# Mutating a nanobody against a Sulfolobaceae selenoprotein

The target was a selenoprotein from Sulfolobaceae, possibly a single domain of it. Its binding site comprised two helical stretches and the loop following the first of them. Effects on binding were assessed from computed models of the complex; neither structures nor outcomes were measured.

Target sequence: MHSVKIVYCRPCGYLDRAINLARDILAYFENVEVTLEQGKNGIFDVYLNGELIFSRYQEKRFPEHEEILKQIGKKVIIS

Starting nanobody (VHH): QVQLQESGGGLEQPGGSLRLSCATSGVTSSLIYTGWYRQAPGKQRELVATFFVFDAELYADFVEGRFTISRDNAKNTVYLQMNGLRPEDTAVYYCHAKRRDYETGRYENYWGQGTQVTVSS

Residues are numbered sequentially along each chain, not by an antibody scheme. In the starting model, the binder's CDR1 and CDR3 met the target's L26 to E30 segment, while CDR2 lay mainly along the target helix spanning E66 to I77. Binder K98 and D61 formed salt bridges with target E30 and K74, respectively. Each mutant was built on, and compared with, the best design up to that point, called the current lead.

## CDR2 and the surface around target Y28

The S30G/F52L/V53P mutant was predicted to bind about as tightly as the starting design. Binder position 30 had no stable contact in either form. F52 had rested against target F29, L69 and K70, whereas the smaller leucine only grazed the surface. P53 kept the valine's contact with target Y28 but not with L69. Binder F54 gained packing on target Y28, which may have offset the losses. The starting design remained the current lead.

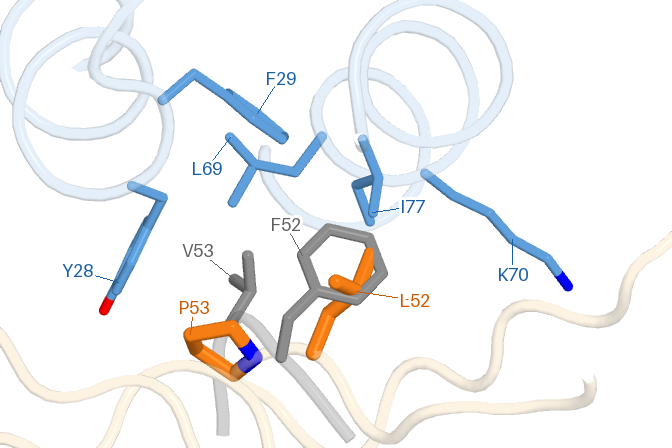
Binder F52L and V53P near target Y28, F29, L69, K70 and I77, with old side chains in gray, new ones in orange and target residues in blue. Here and below, any dashes link polar atoms that lie close in one sampled model; the discussion ignores those that don't recur across predictions.

A56P in the binder gave a likely poorer binder than the current lead and was dropped. The alanine had touched target E66, but the mutant could not be placed reliably on the target. Proline lacks a backbone NH and restricts the chain, so it may have distorted CDR2 at this point.

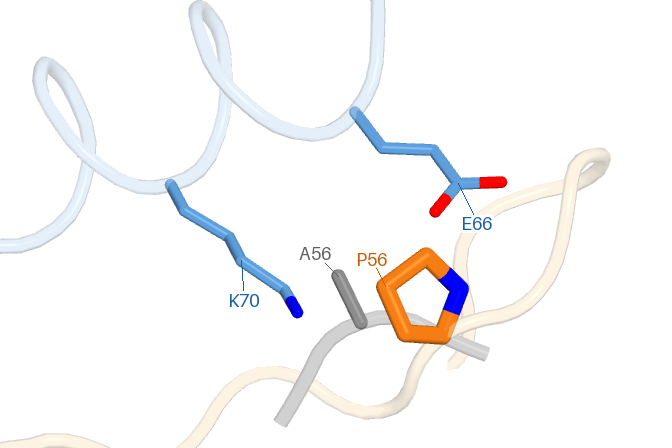
Binder A56P beside target E66 and K70.

In silico, the affinity of V53P/A56I/Y107W improved over the current lead. P53 again touched only target Y28, while the larger I56 reached target K70 as well as E66. In CDR3, Y107 had hydrogen-bonded to the backbone of target L26 and leaned on E30; tryptophan gave up that bond but spread across target A27, Y28, F29 and E30. Broader nonpolar coverage plausibly helped, although no single mutation could be credited. All three were carried forward.

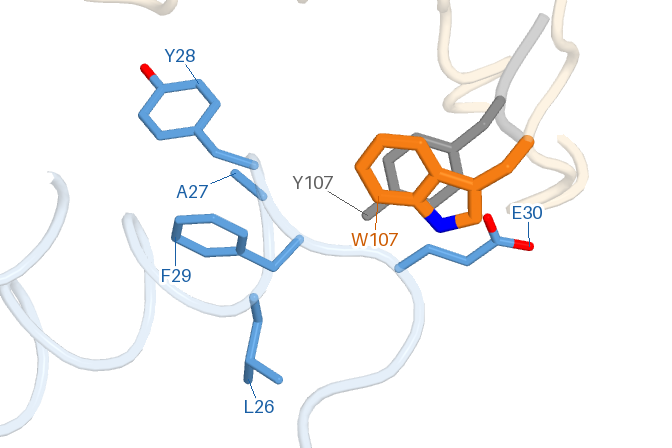
Binder Y107W along target residues L26 to E30.

## CDR1 and CDR3 at the helix end and loop

Adding I32L/Y33N/W107F was expected to weaken binding. L32 and F107 touched the same target residues as their predecessors. Binder Y33, however, had hydrogen-bonded to the backbone of target Y28 and lain against I77, and the short asparagine lost the bond and scarcely reached I77. Some CDR2 packing also disappeared. These losses may have outweighed a new bond from binder R100 to the backbone of target A27, and the set was not kept.

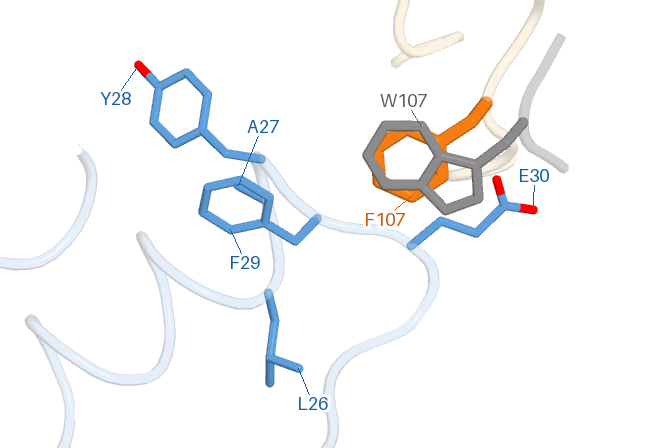
Binder W107F, from the triple mutant, along target L26 to E30.

Taken alone, W107F was predicted to bind as tightly as the current lead. Phenylalanine covered the same target stretch, A27 to E30, although some contacts elsewhere lapsed. A smaller aromatic ring therefore seemed sufficient, suggesting that the preceding decline involved the CDR1 mutations. W107 was retained.

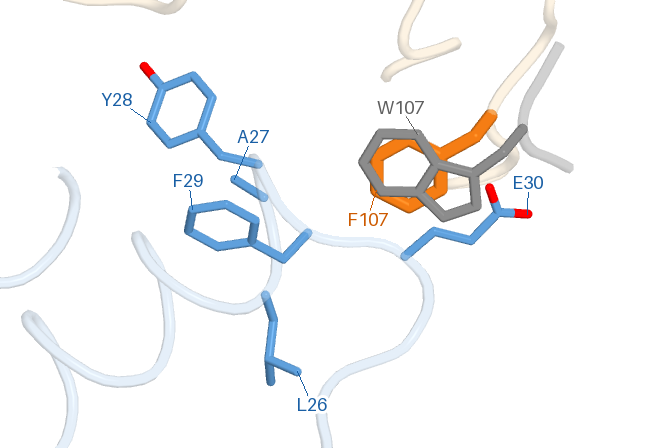
Binder W107F as a single mutation, with target L26 to E30.

I32R in CDR1 likely made a poorer binder and was set aside. Arginine preserved the contact with target Y28 and added a hydrogen bond to the backbone of A27, so the contacts did not explain the decline. The cost of partly burying a charge was one possible cause.

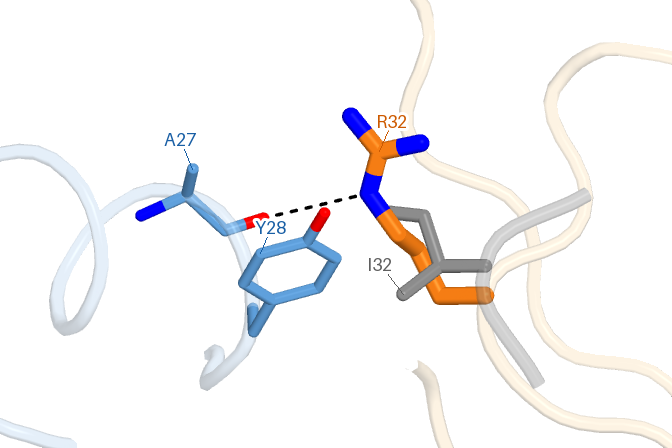
Binder I32R next to target A27 and Y28.

## Aromatic positions in CDR2 and CDR3

The computed affinity of F54Y improved over the current lead. Phenylalanine had sat against target Y28 and L69; tyrosine lay against H65, E66 and L69 and formed a hydrogen bond with target D24. The added hydroxyl apparently let one side chain engage both helical stretches, offering a donor to the carboxylate while the ring stayed packed. Y54 was carried forward.

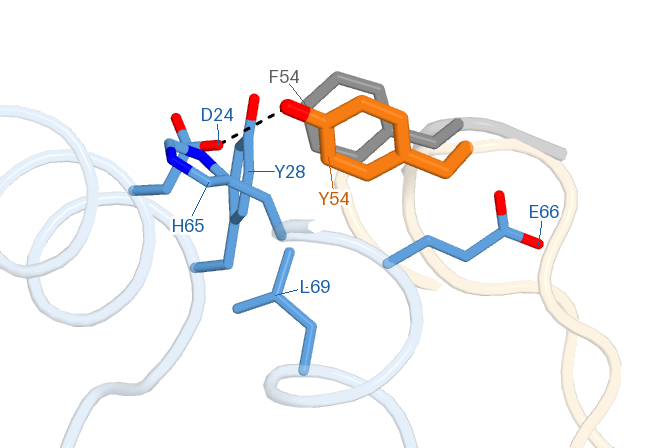
Binder F54Y among target D24, Y28, H65, E66 and L69.

Adding Y102F was expected to make no difference to binding. Neither ring made a lasting contact with the target from this CDR3 position, so the hydroxyl presumably had little to contribute. The current lead kept Y102.

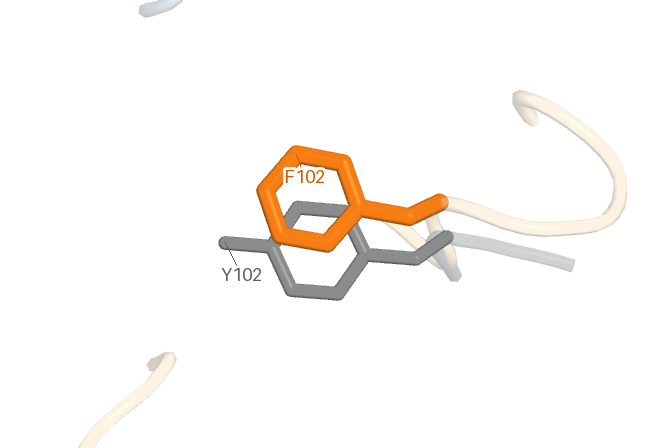
Binder Y102F, with no target residue near enough to be drawn.

On its own, F52I was modelled as binding more tightly than the current lead. The phenylalanine had by then been touching target Y28, F29 and I77, whereas isoleucine touched only F29. The contacts alone did not account for the gain, though a compact side chain may have let neighboring residues settle more comfortably. This mutant became the current lead.

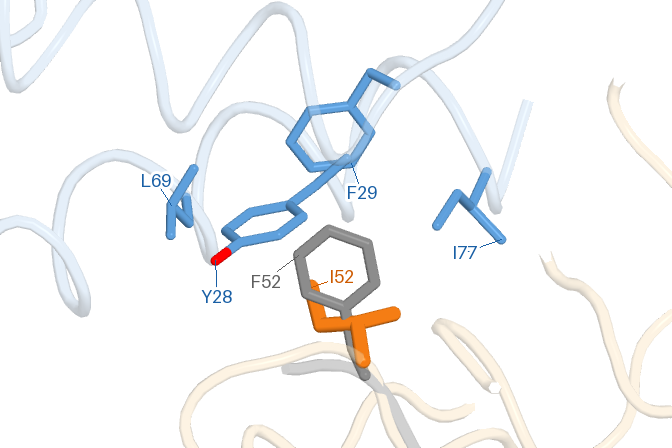
Binder F52I facing target Y28, F29, L69 and I77.

I52Y/R100Y/W107G likely produced a far poorer binder and was discarded. No dependable arrangement of the complex emerged. Glycine removed the ring that had covered target A27 to E30, one tyrosine restored bulk beside target F29, and the other replaced an arginine that had only brushed L26. Lost packing and crowding were both plausible but could not be separated.

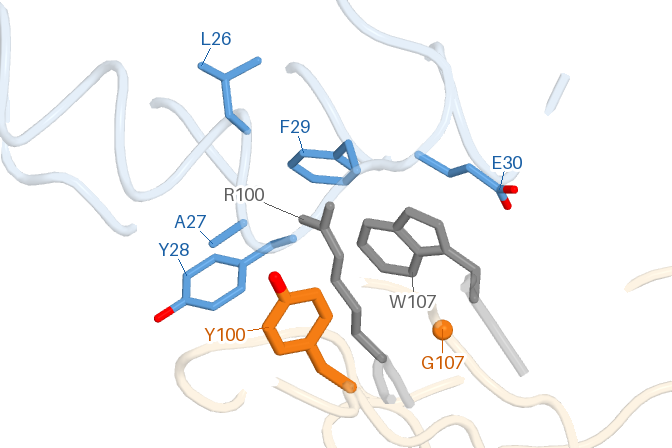
Binder W107G and R100Y near target L26 to E30, with the mutant laid onto the earlier design's pose.

## Contacts along the target helices

In silico, the affinity of I32F/Y54S/I56M/L58Y fell sharply, and the current lead stood. The binding mode was too uncertain for new contacts to be assigned. Serine could hardly have reproduced the packing of binder Y54 or its reach to target D24. The other mutations replaced branched aliphatic residues that had fitted against target Y28 and the helix from E66 to I78, and any of them may have contributed.

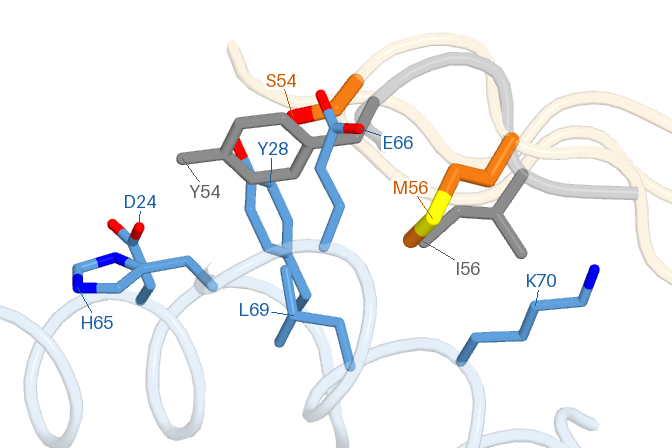
Binder Y54S and I56M with target D24, Y28, H65, E66, L69 and K70.

Introducing R100N was predicted to leave binding about the same. Where arginine had just skimmed target L26, asparagine hydrogen-bonded to the backbone of A27, and binder Y102 also came to rest on that alanine. The new bond may have done little more than replace one with water. The mutation was not adopted from this mutant.

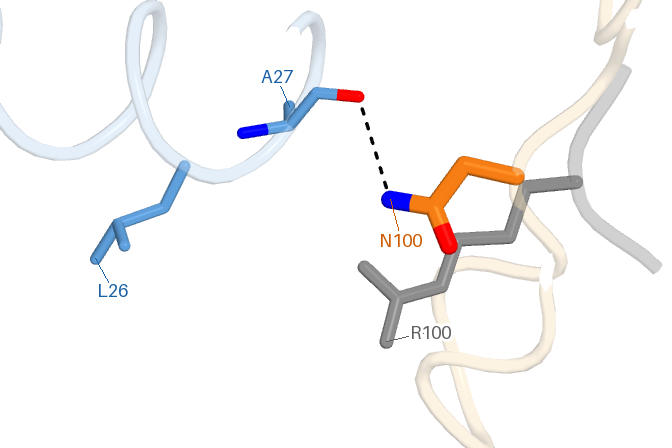
Binder R100N beside target L26 and A27.

Taken together, Y33K/I52L/L58M gave much weaker predicted binding and was rejected. K33 still touched target I77 but lost the tyrosine's bond to the Y28 backbone. Binder residue 52 shifted from target F29 to I77, and M58 met target G73 and K74 while giving up the leucine's contacts with I77 and I78. Poorer coverage of these hydrophobic residues, with a charge placed beside them, offered a possible explanation.

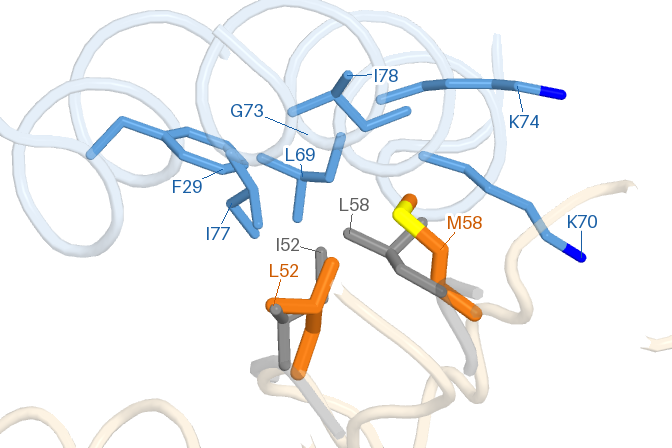
Binder L58M and I52L with target F29, L69, K70, G73, K74, I77 and I78.

I56N in the binder likely made it far poorer than the current lead. Isoleucine had spanned target E66, L69 and K70; asparagine hydrogen-bonded to the E66 backbone but packed only against K70. Binder L58 also moved off target I78. Since the two side chains are similar in size, the result suggested that this position needed nonpolar surface, which can lie along the hydrocarbon parts of glutamate and lysine. I56 stayed.

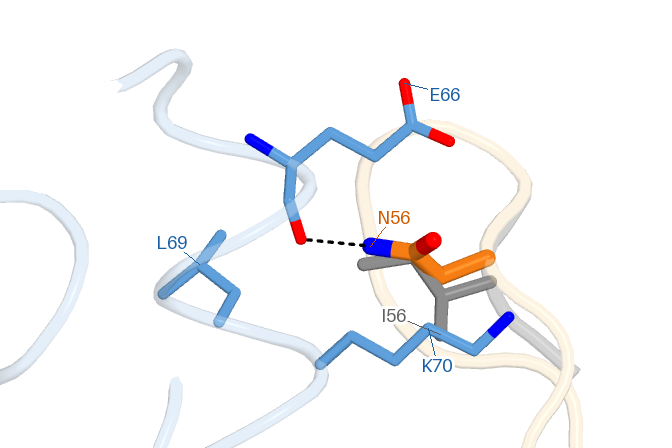
Binder I56N against target E66, L69 and K70.

The modelled affinity of I52V/P53T/L58Y declined steeply, and none of these mutations was kept. The original residues had contacted target F29, Y28 and the G73/I77/I78 patch, respectively. With no trustworthy placement of the mutant, the cause remained open. L58Y had now appeared in two strongly disfavored mutants, consistent with a ring being too bulky there, but it was never tested alone.

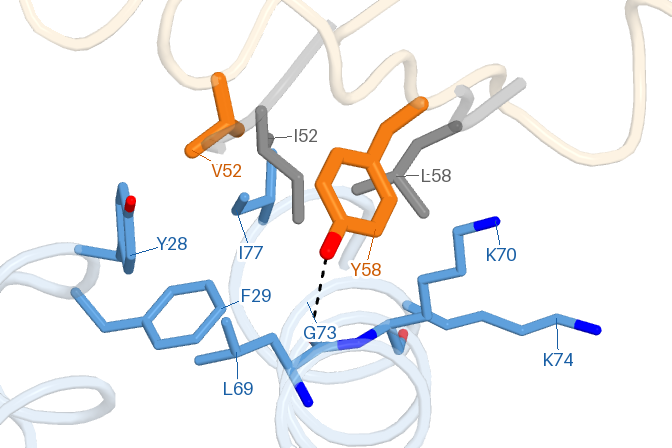
Binder L58Y and I52V with target Y28, F29, L69, K70, G73, K74 and I77.

## The surface around target F29 and I77

Adding T28I/Y33Q/R100N/E108S was expected to tighten binding. Binder positions 28 and 108 had no persistent target contact before or after. Q33 kept the packing against target I77 but lost the bond to the Y28 backbone, while N100 bonded to the backbone of target A27, which binder W107 no longer touched. These contacts did not clearly explain the gain, particularly as R100N alone had been neutral. All four mutations entered the current lead.

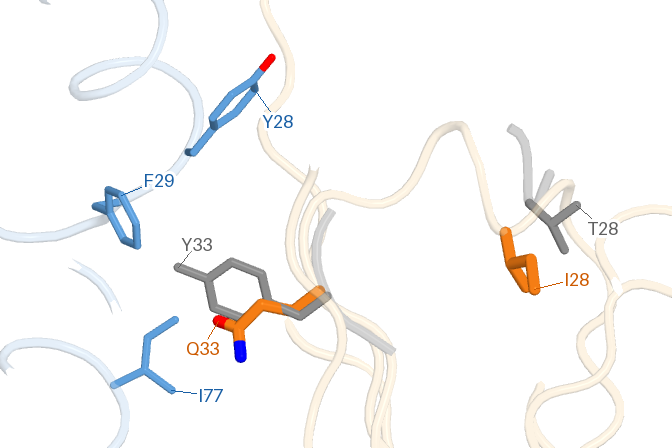
Binder Y33Q and T28I, shown with target Y28, F29 and I77.

As a set, T50L/I52K/Y59D/K98R was predicted to bind far less tightly than the current lead and was not retained. The model gave no reliable binding geometry. Binder T50 and Y59 had lightly touched target I77 and I78, I52 had met F29, and K98 had formed the salt bridge with E30. Placing charges at binder positions 52 and 59, beside hydrophobic target residues, may have been costly, though the other mutations could not be excluded.

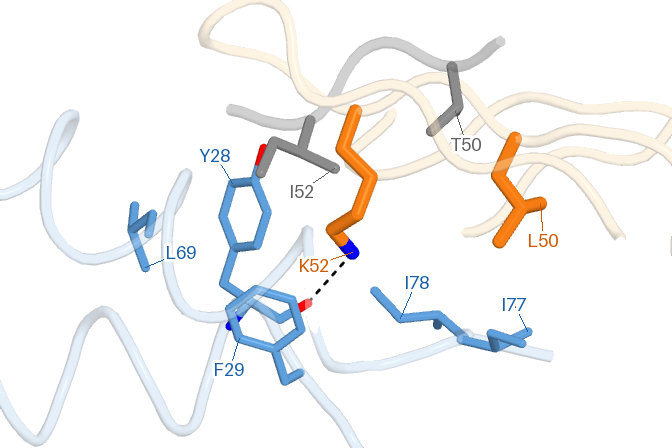
Binder I52K and T50L near target Y28, F29, L69, I77 and I78.

I52L left the binder likely on par with the current lead. Leucine held the contact with target F29 and added I77, while binder Q33 lost I77 and binder L58 lost I78. Packing thus appeared to have been redistributed rather than increased, and I52 was kept.

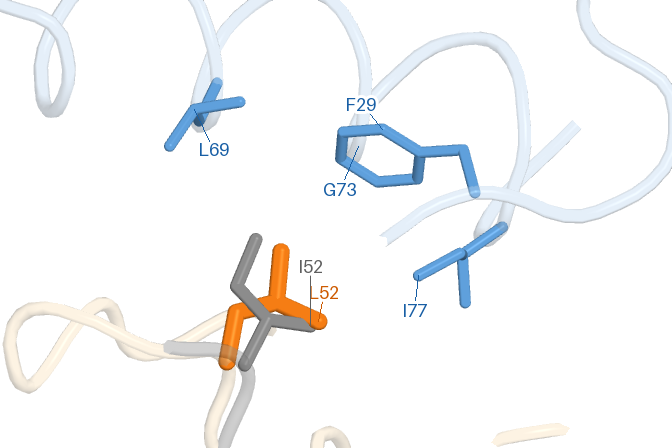
Binder I52L with target F29, L69, G73 and I77.

In silico, the affinity of L58A dropped far below that of the current lead. Leucine had covered target G73, I77 and I78, whereas alanine made no consistent contact. New contacts from binder I52 to target I77 and from binder Y102 to target R23 evidently did not compensate. A glycine leaves a shallow hollow on a helix face, which leucine probably filled at G73 and alanine could not reach. L58 was retained.

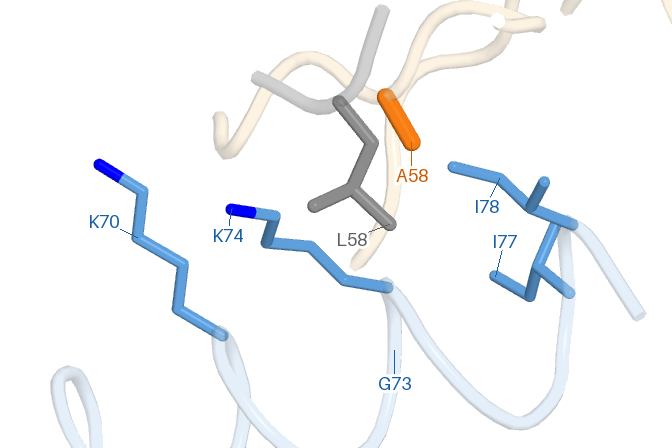
Binder L58A opposite target K70, G73, K74, I77 and I78.

## The interface as a whole

The best design was the one produced by adding T28I/Y33Q/R100N/E108S, and its predicted binding was far better than that of the starting nanobody. In full, it carried T28I/Y33Q/F52I/V53P/F54Y/A56I/R100N/Y107W/E108S, and its interface was modelled with confidence.

Final sequence: QVQLQESGGGLEQPGGSLRLSCATSGVISSLIQTGWYRQAPGKQRELVATFIPYDIELYADFVEGRFTISRDNAKNTVYLQMNGLRPEDTAVYYCHAKRNDYETGRWSNYWGQGTQVTVSS

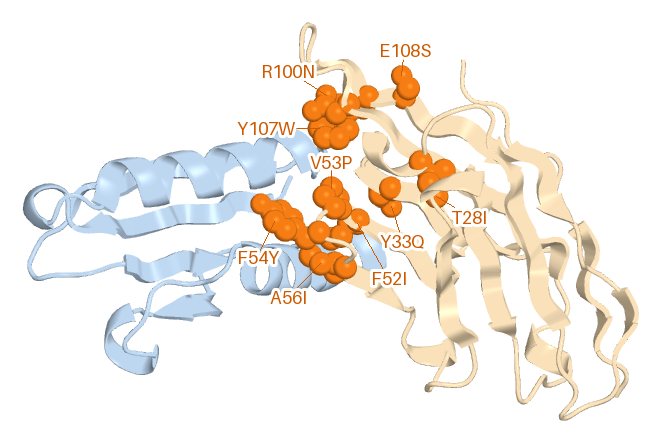
The whole final complex, with the target in pale blue, the binder in pale orange and side chains that differ from the start as orange spheres.

The predictions favored a largely hydrophobic CDR2 laid along the target helices. The clearest evidence came from single mutations in the binder: isoleucine at 56 against target E66, L69 and K70; leucine at 58 over target G73, I77 and I78; isoleucine or leucine at 52 against target F29; and tyrosine at 54, which combined ring packing with hydrogen bonds to target D24 and, in the final model, H65.

At the helix end and loop, the favored designs placed binder I32 and P53 against target Y28, tryptophan or phenylalanine at 107 over target Y28 to E30, and K98 in a salt bridge with E30. Binder Q33 and framework L47 covered target I77, although their separate contributions were not established.

The predictions argued against shrinking binder L58 to alanine, placing asparagine or proline at 56, and putting arginine at 32. Less directly, combined mutations argued against removing the rings at 54 and 107, putting tyrosine at 52 or 58, and adding charges beside the hydrophobic patch. A new hydrogen bond to the target backbone was not enough to improve predicted binding; added polarity was best rewarded when, as with Y54, it came with a well-packed side chain.